User: The target is sorting nexin-12, a PX-domain protein of endosomes.

Target sequence: MSDTAVADTRRLNSKPQDLTDAYGPPSNFLEIDIFNPQTVGVGRARFTTYEVRMRTNLPIFKLKESCVRRRYSDFEWLKNELERDSKIVVPPLPGKALKRHPFRGDEGIFEESFIEERRQGLEQFINKIAGHPLAQNERCLHMFLQEEAIDRNYVAGKVLGEKDC

Starting minibinder: MLLLHINETNKGKIGLYTWDVKDEEDAKKRIDKVVEYYVRKYEGEIESIERKFDPKIFLETIIFDLKNGDWIMVVLYLKQ

Predicted complex (target, then binder):
């Protein structure tokens, strides 16, 4: 019989009226999944690639859905471009690699546990980056998410802002 | 013109919200309300809160990292 009184204290999702009434369900989204790791190459030339899939309704992006393959050094390139060209605090990348051991070969970075740990870190990195409105205005991010190949000689700059002057 | 942007994860799904903000006083009030809201909503679930402000470009970023791996990012910035 004590359960009836709990209903009045069940306003657990009570939120400041002015904030939640203004929100409603989000009208915009940007989701990036990293999955399907594949190791390519032979011997010491091996490296892992991942599928990077973006889905969004944001008008700033040319494609509402894209899927590209990227490797760790592509994420390093993106981080460096953003640090150079933007004023945002770029989040850290997951650890670069376990130290390669000459005595044991290169299998450590191809272990499933390492690949999965890196996948999770890259996914968090890219979602935090792509979710930042200033990063969304950088051409490097758009190329990274939408173009099949990264052109390291691209023309840097902003997508919007200059047109709003 | 100032914009307030909130990026919120919920079990991997990311929602985005943007509002116009009238001036610096309005910005402060809205930021305080947003911080209070998320601190209450995720009481006991917040791992860290990081806040940085760059006054040269009027950019403020607040990141709530949750224990379950979700996060909320609040950005106050000048439009373009």
């Amino acid at each position: 019989m004590s359960d009836t009184a709990v209903a009045d204290t069940r306003r657990l999702n009570s939120k400041p009226q002015d904030l939640t009434d203004a929100y409603g369900p989000p009208s915009n989204f940007l989701e990036i999944d990293i999955f399907n790791p594949q190791t390519v190459g032979v011997g010491r030339a091996r490296f892992t690639t991942y599928e990077v899939r973006m889905r969004t309704n944001l008008p700033i992006f040319k494609l509402k859905e894209s899927c590209v393959r990227r490797r760790y050094s592509d994420f390093e390139w993106l981080k460096n471009e953003l640090e150079r060209d933007s004023k945002i605090v770029v989040p850290p990348l997951p650890g670069k690699a376990l130290k390669r051991h000459p005595f044991r070969g290169d299998e450590g970075i191809f272990e499933e546990s390492f690949i999965e740990e890196r996948r999770q870190g890259l996914e968090q990195f890219i979602n935090k980056i792509a979710g930042h409105p200033l990063a969304q205005n950088e051409r490097c991010l758009h190329m990274f998410l939408q173009e099949e190949a990264i052109d390291r000689n691209y023309v840097a700059g902003k997508v919007l802002g200059e047109k709003d002057c | 013109m100032l914009l307030l942007h909130i990026n919120e994860t919920n079990k991997g799904k990311i929602g985005l919200y943007t509002w116009d903000v009238k001036d610096e006083e309005d910005a402060k009030k809205r930021i305080d309300k947003v911080v209070e809201y998320y601190v209450r909503k995720y009481e006991g679930e917040i791992e860290s809160i990081e806040r940085k402000f760059d006054p040269k470009i009027f950019l403020e970023t607040i990141i709530f990292d949750l224990k379950n791996g979700d996060w909320i990012m609040v950005v106050l910035y000048l439009k373009q």

Where is the site?

Expert: It spans the target's Asn28 to Glu31 stretch, the helix and loop segments before it, Lys87 to Val89, and the largely helical Gln124 to Leu134. The binder's sheet pairs its second strand with target Asn28. All structures and binding effects here are computed, not measured.

User: Binder Ile14, in that strand, rests against target Asn127. Does Ile14Thr compromise binding?

Expert: No, it's a predicted improvement, and this becomes the parent sequence. The binder shifts, and Thr14 hydrogen-bonds with target Leu30 and Glu31, though binder Asn7 loses its bond to target Gly131. A small, polar, strand-favoring residue probably suits this exposed backbone.

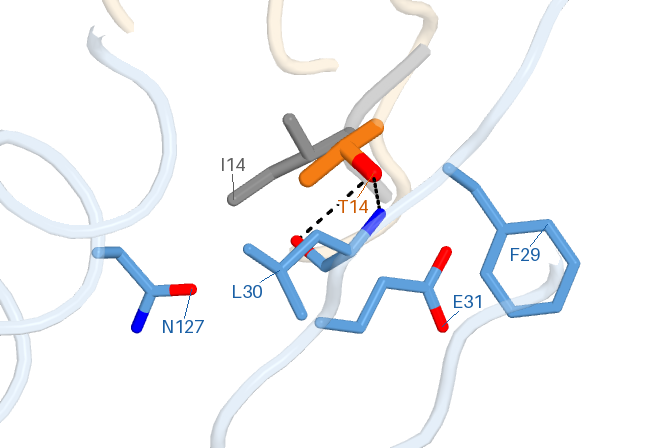
Ile14Thr near target Leu30, Glu31 and Asn127, with the old side chain gray, the new one orange and target residues blue. Each close-up shows one of several predicted models, with close polar atoms joined by dashes; the discussion ignores those that don't recur across predictions.

User: Binder Lys13 and Asp54 graze target Glu31 and Lys87, respectively, while Tyr37 has no steady partner. With Lys13Ile + Tyr37Trp + Asp54Glu, is binding tightened or loosened?

Expert: Loosened, by the look of the prediction. Trp37 reaches target Ser14 to Pro16 and Glu54 meets target Lys87, but the binder moves and Thr14 loses its hydrogen bonds. That may outweigh the gains.

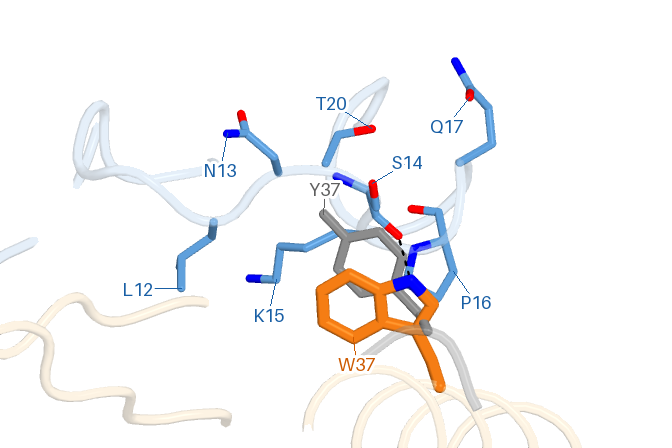
Tyr37Trp beside target Ser14, Lys15 and Pro16.

User: Binder Leu16 pairs backbones with target Asn28 and touches Phe29, Leu30 and Leu58. Does Leu16Ile reduce the hold?

Expert: No, the modelled hold is about the same, so the parent stays. Ile16 gives up target Leu30 and Leu58 but keeps the backbone pairing, which may matter more.

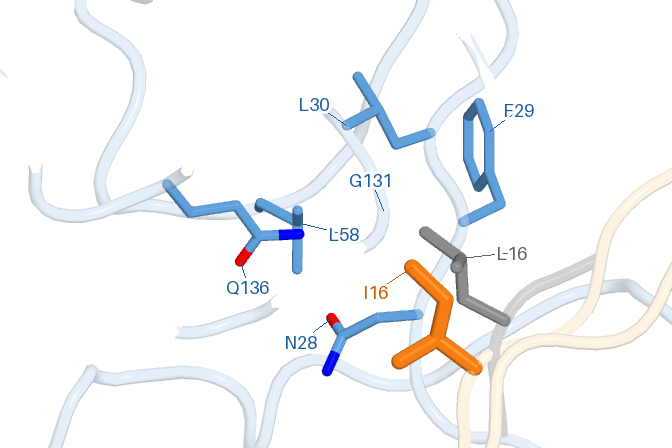
Leu16Ile among target Asn28, Phe29, Leu30 and Leu58.

User: Binder Tyr17 brushes target Tyr23 and Gly24. What is the expected outcome of Tyr17Phe?

Expert: Probably unchanged binding. Phe17 settles against target Ala22, and the hydroxyl seems dispensable.

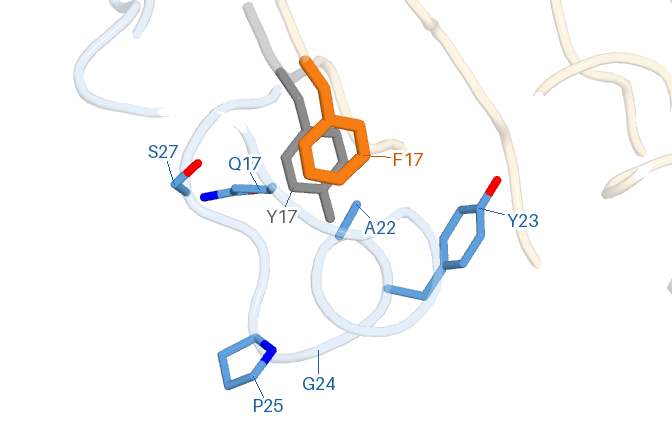
Tyr17Phe near target Ala22, Tyr23 and Gly24.

User: Binder Gly15 only skims target Asn28. Does Gly15Tyr compromise binding relative to the parent?

Expert: Yes, the prediction says it does. Tyr15 finds no steady partner, the binder shifts, and Thr14 loses its bond to target Leu30. The bulky ring may disturb the strand's alignment.

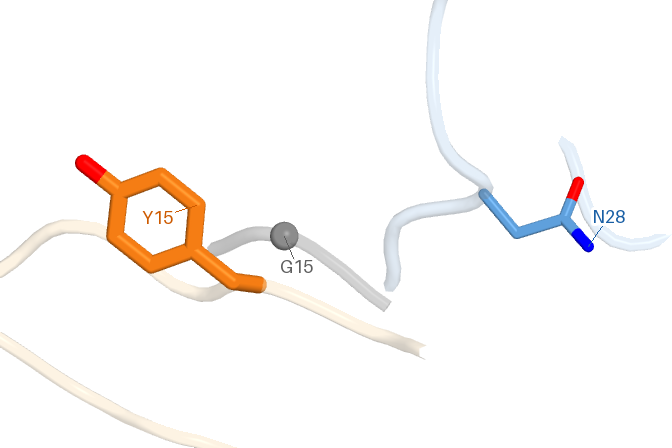
Gly15Tyr beside target Asn28.

User: With Lys13Arg, where the binder's lysine lightly touches target Glu31, is binding tightened or loosened?

Expert: Seemingly neither, in the model. Arg13 forms a salt bridge with target Glu31, but such pairs often add little when exposed to water.

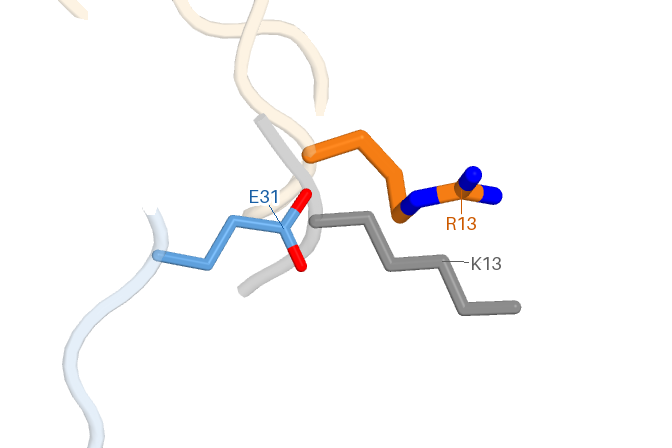
Lys13Arg beside target Glu31.

User: Binder Tyr77, in the fifth strand, lies on target Pro133. Does Tyr77Phe reduce the hold?

Expert: No, the predicted hold is essentially unaffected. Phe77 covers target Pro133 and Leu134, suggesting the ring serves this nonpolar patch without a hydroxyl.

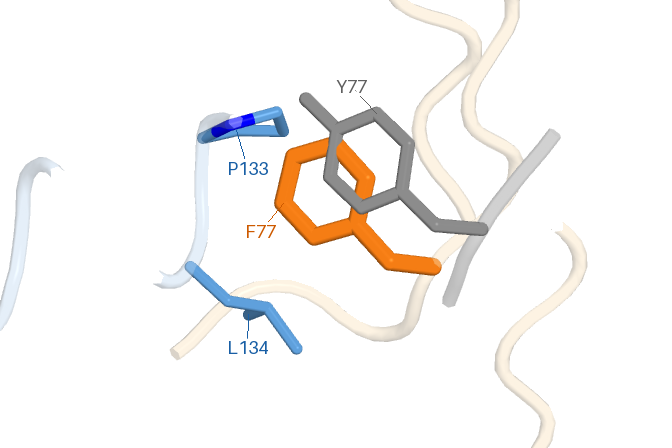
Tyr77Phe by target Pro133 and Leu134.

User: Returning to binder Gly15, with its faint contact to target Asn28, what is expected of Gly15Lys?

Expert: Probably unchanged binding. Lys15 leans on target Ser27 without displacing the binder. Glycine evidently isn't required, and a flexible chain may fit where tyrosine's ring does not.

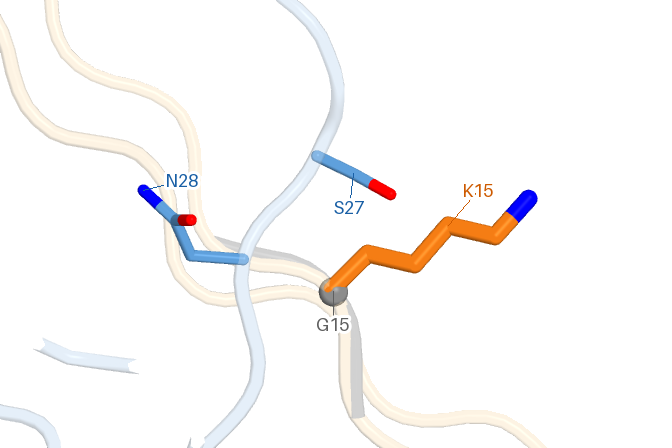
Gly15Lys near target Ser27 and Asn28.

User: Binder His5 hydrogen-bonds to target Gly131 and touches Pro133. Binder Asn7 grazes target Asn127 and Gly131, and binder Trp19 sits on target Leu19 and Pro25. Does His5Ala + Asn7Leu + Trp19Tyr compromise binding?

Expert: Yes, predicted binding suffers badly. No reliable bound arrangement emerges, so contacts can't explain it. Stripping polar groups from the first strand could contribute, but the mutations can't be separated.

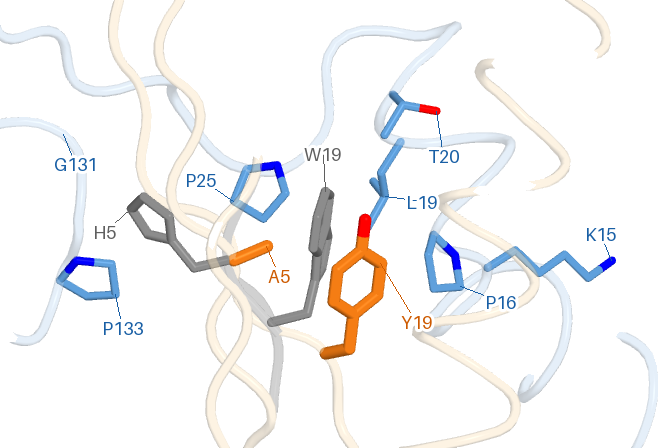
Trp19Tyr and His5Ala, laid onto the parent's pose, near target Leu19, Pro25, Gly131 and Pro133.

User: With Tyr77Lys, replacing the binder's ring on target Pro133, is binding tightened or loosened?

Expert: Greatly loosened, according to the prediction. Lys77 hardly reaches target Leu134, the binder shifts, and Thr14 lets go of target Glu31. Since phenylalanine is tolerated, this patch probably needs nonpolar cover that a charged chain can't supply.

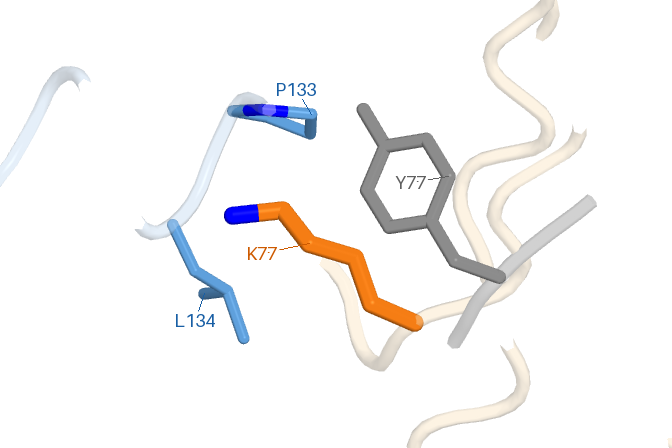
Tyr77Lys by target Pro133 and Leu134.

User: Tyr37, on the binder's helix, has no lasting target contact in this parent. Does Tyr37Glu reduce the hold?

Expert: No, the computed hold is much the same. Glu37 finds no partner either, so there is presumably little to lose in this arrangement.

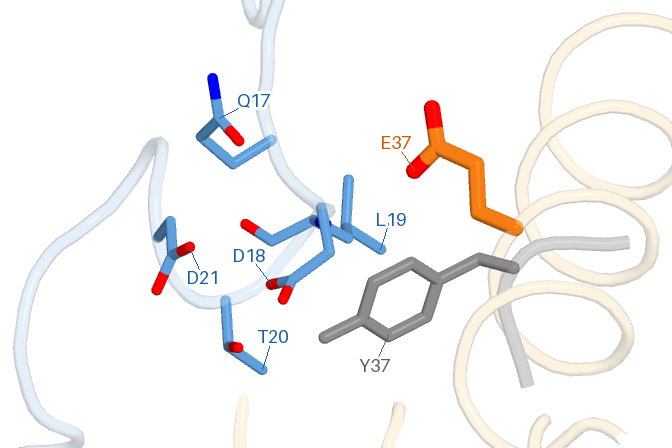
Tyr37Glu near target Asp18, Leu19 and Thr20.

User: Binder His5 meets target Gly131 and Pro133, binder Leu16 pairs with target Asn28, and binder Trp19 touches target Leu19 and Pro25. What is expected of His5Asn + Leu16Ile + Trp19Met?

Expert: Probably improved binding, making this the new parent. Asn5 keeps target Pro133 but not the hydrogen bond, Ile16 keeps the pairing, and Met19 meets target Tyr23. Binder Tyr37 and Tyr38 now reach target Leu19, perhaps using room the tryptophan vacates. Leu16Ile alone is neutral, which points toward the other mutations without singling out either.

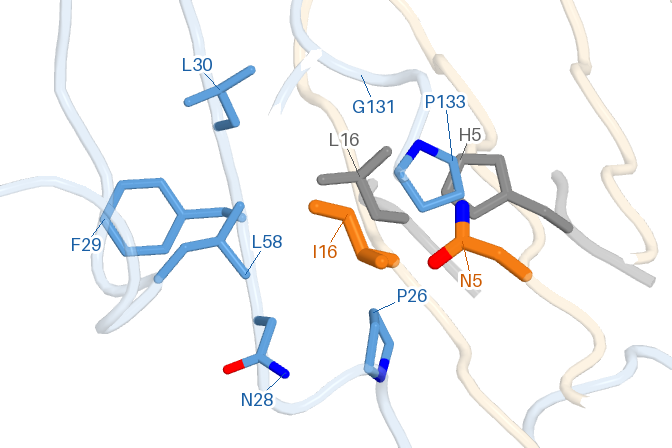
Leu16Ile and His5Asn near target Asn28, Phe29, Leu58 and Pro133.

User: Binder Ile16 pairs with target Asn28, binder Tyr37 now contacts target Pro16, Asp18 and Leu19, and binder Trp71 lies on target Asn127 and Lys128. Does Ile16Met + Tyr37Phe + Trp71Arg compromise binding?

Expert: Yes, severely, in the prediction. Met16 stays paired, but Phe37 moves to target Tyr23, losing tyrosine's hydrogen bond to target Leu19. Arg71 puts positive charge beside target Lys128, whose salt bridge with binder Asp65 disappears. Repulsion is plausible, though not isolated.

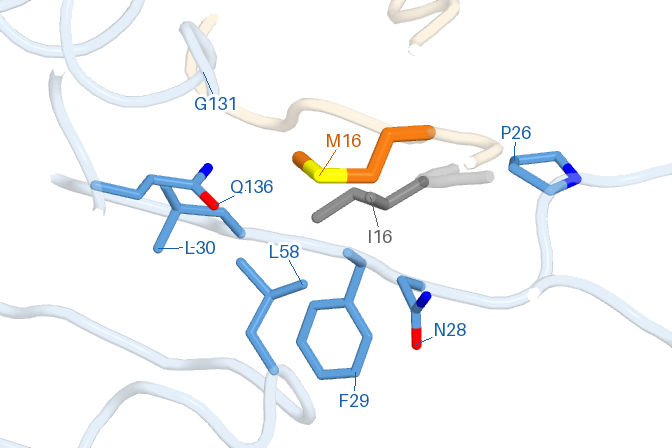
Ile16Met near target Asn28, Phe29 and Leu58.

User: Binder Glu50 and Asp54 brush target Val89 and Lys87, respectively, and binder Tyr37 bonds to target Leu19. With Tyr37Gln + Glu50Ile + Asp54Trp, is binding tightened or loosened?

Expert: Seemingly neither, as modelled. Gln37 retains only packing against target Leu19, Ile50 has no steady partner, and Trp54 covers target Lys87 and Val89. Gains and losses may cancel.

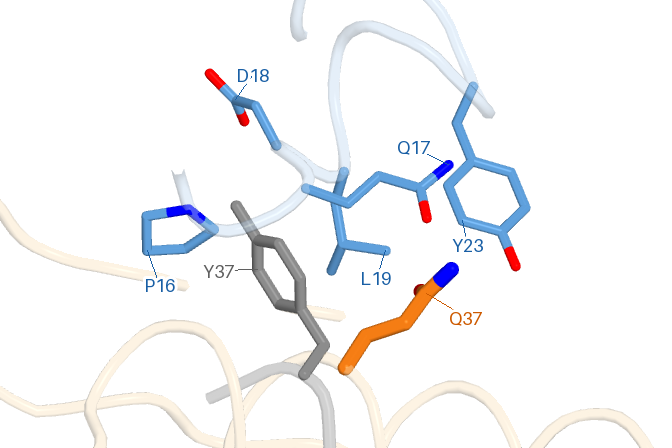
Tyr37Gln near target Pro16, Asp18 and Leu19.

User: Binder Lys13 grazes target Glu31, binder Glu36 has no steady contact, and binder Asp65 pairs with target Lys128. Does Lys13Arg + Glu36Leu + Asp65Glu reduce the hold?

Expert: No, the predicted hold is about equal, so the parent stays. Arg13 bridges to target Glu31 and touches Phe29, while Leu36 stays unengaged. Glu65 preserves the salt bridge, suggesting either acid serves.

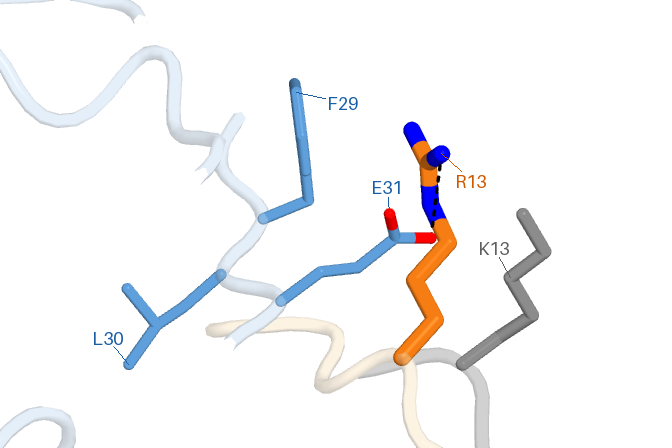
Lys13Arg near target Phe29 and Glu31.

User: Binder Lys33 has no steady partner, Tyr37 lies against target Pro16, Asp18 and Leu19, and binder Trp71 covers target Asn127 and Lys128. What is expected of Lys33Asn + Tyr37Val + Trp71Lys?

Expert: Probably diminished binding. Asn33 skims target Tyr23, Val37 keeps only Asp18, and Lys71 scarcely meets Lys128. The binder shifts, and its Asn5 leaves target Pro133. Losing both aromatic surfaces may be the cost.

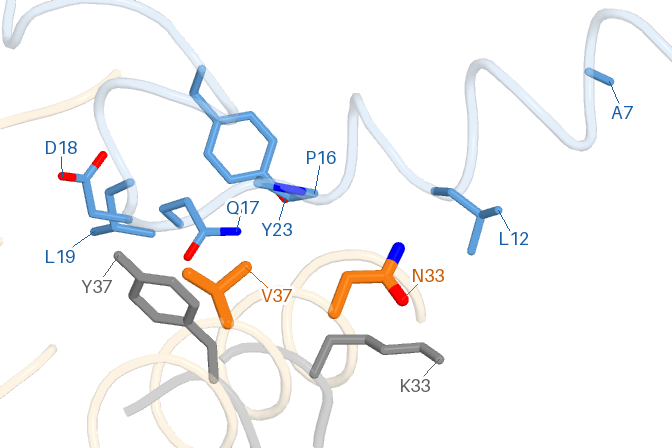
Tyr37Val and Lys33Asn near target Asp18, Leu19 and Tyr23.

User: Binder Asn7 rests on target Gly131, binder Glu36 is unengaged, and binder Tyr37 bonds to target Leu19. Does Asn7Gln + Glu36Lys + Tyr37Phe compromise binding?

Expert: Yes, it is predicted to. Gln7 only brushes target Leu30, Asn127 and Gly131, Lys36 finds no partner, and Phe37 keeps just target Asp18. The missing hydroxyl may matter, but the Gln37 variant loses that bond too and matches the parent, so blame is uncertain.

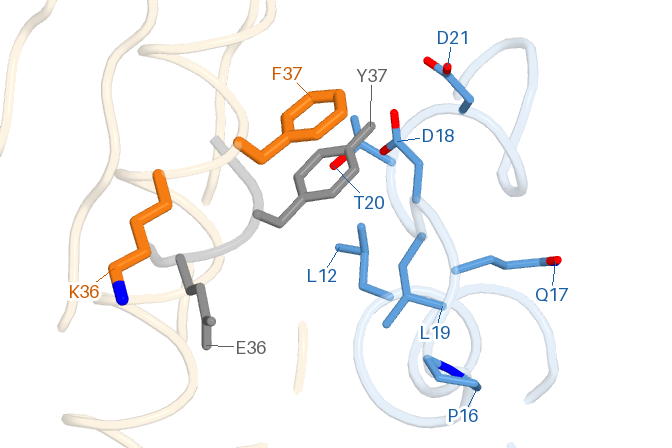
Tyr37Phe and Glu36Lys near target Pro16, Asp18 and Leu19.

User: Which design is best overall?

Expert: The one carrying His5Asn + Ile14Thr + Leu16Ile + Trp19Met. It is predicted to bind far better than the start, with a confidently modelled interface.

Its sequence: MLLLNINETNKGKTGIYTMDVKDEEDAKKRIDKVVEYYVRKYEGEIESIERKFDPKIFLETIIFDLKNGDWIMVVLYLKQ

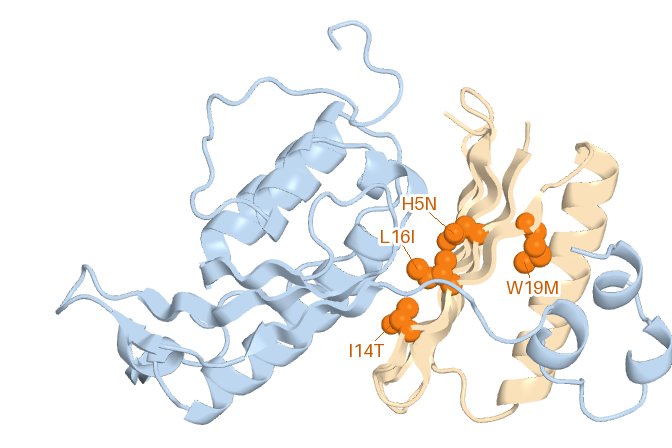
The final complex, with the target pale blue, the binder pale orange and side chains that differ from the start as orange spheres.

User: What does this target want from a binder?

Expert: The predictions favor a strand paired along target Asn28 to Glu31, with threonine at binder position 14 and leucine or isoleucine at 16. They also favor nonpolar cover over target Gly131 to Leu134: an aromatic ring at binder 77, alongside the unvaried Leu59, Met73 and Val75.

Evidence from combined mutations is less certain. It supports tryptophan at binder 71 and an acid at 65 beside target Lys128, asparagine at 5 and 7, and methionine at 19 with Tyr37 reaching target Leu19.

The predictions argue against tyrosine at binder 15, lysine at 77 and probably positive charge at 71. An added salt bridge to target Glu31 brings no clear predicted gain, and new contacts seem a poor trade when they unseat Thr14.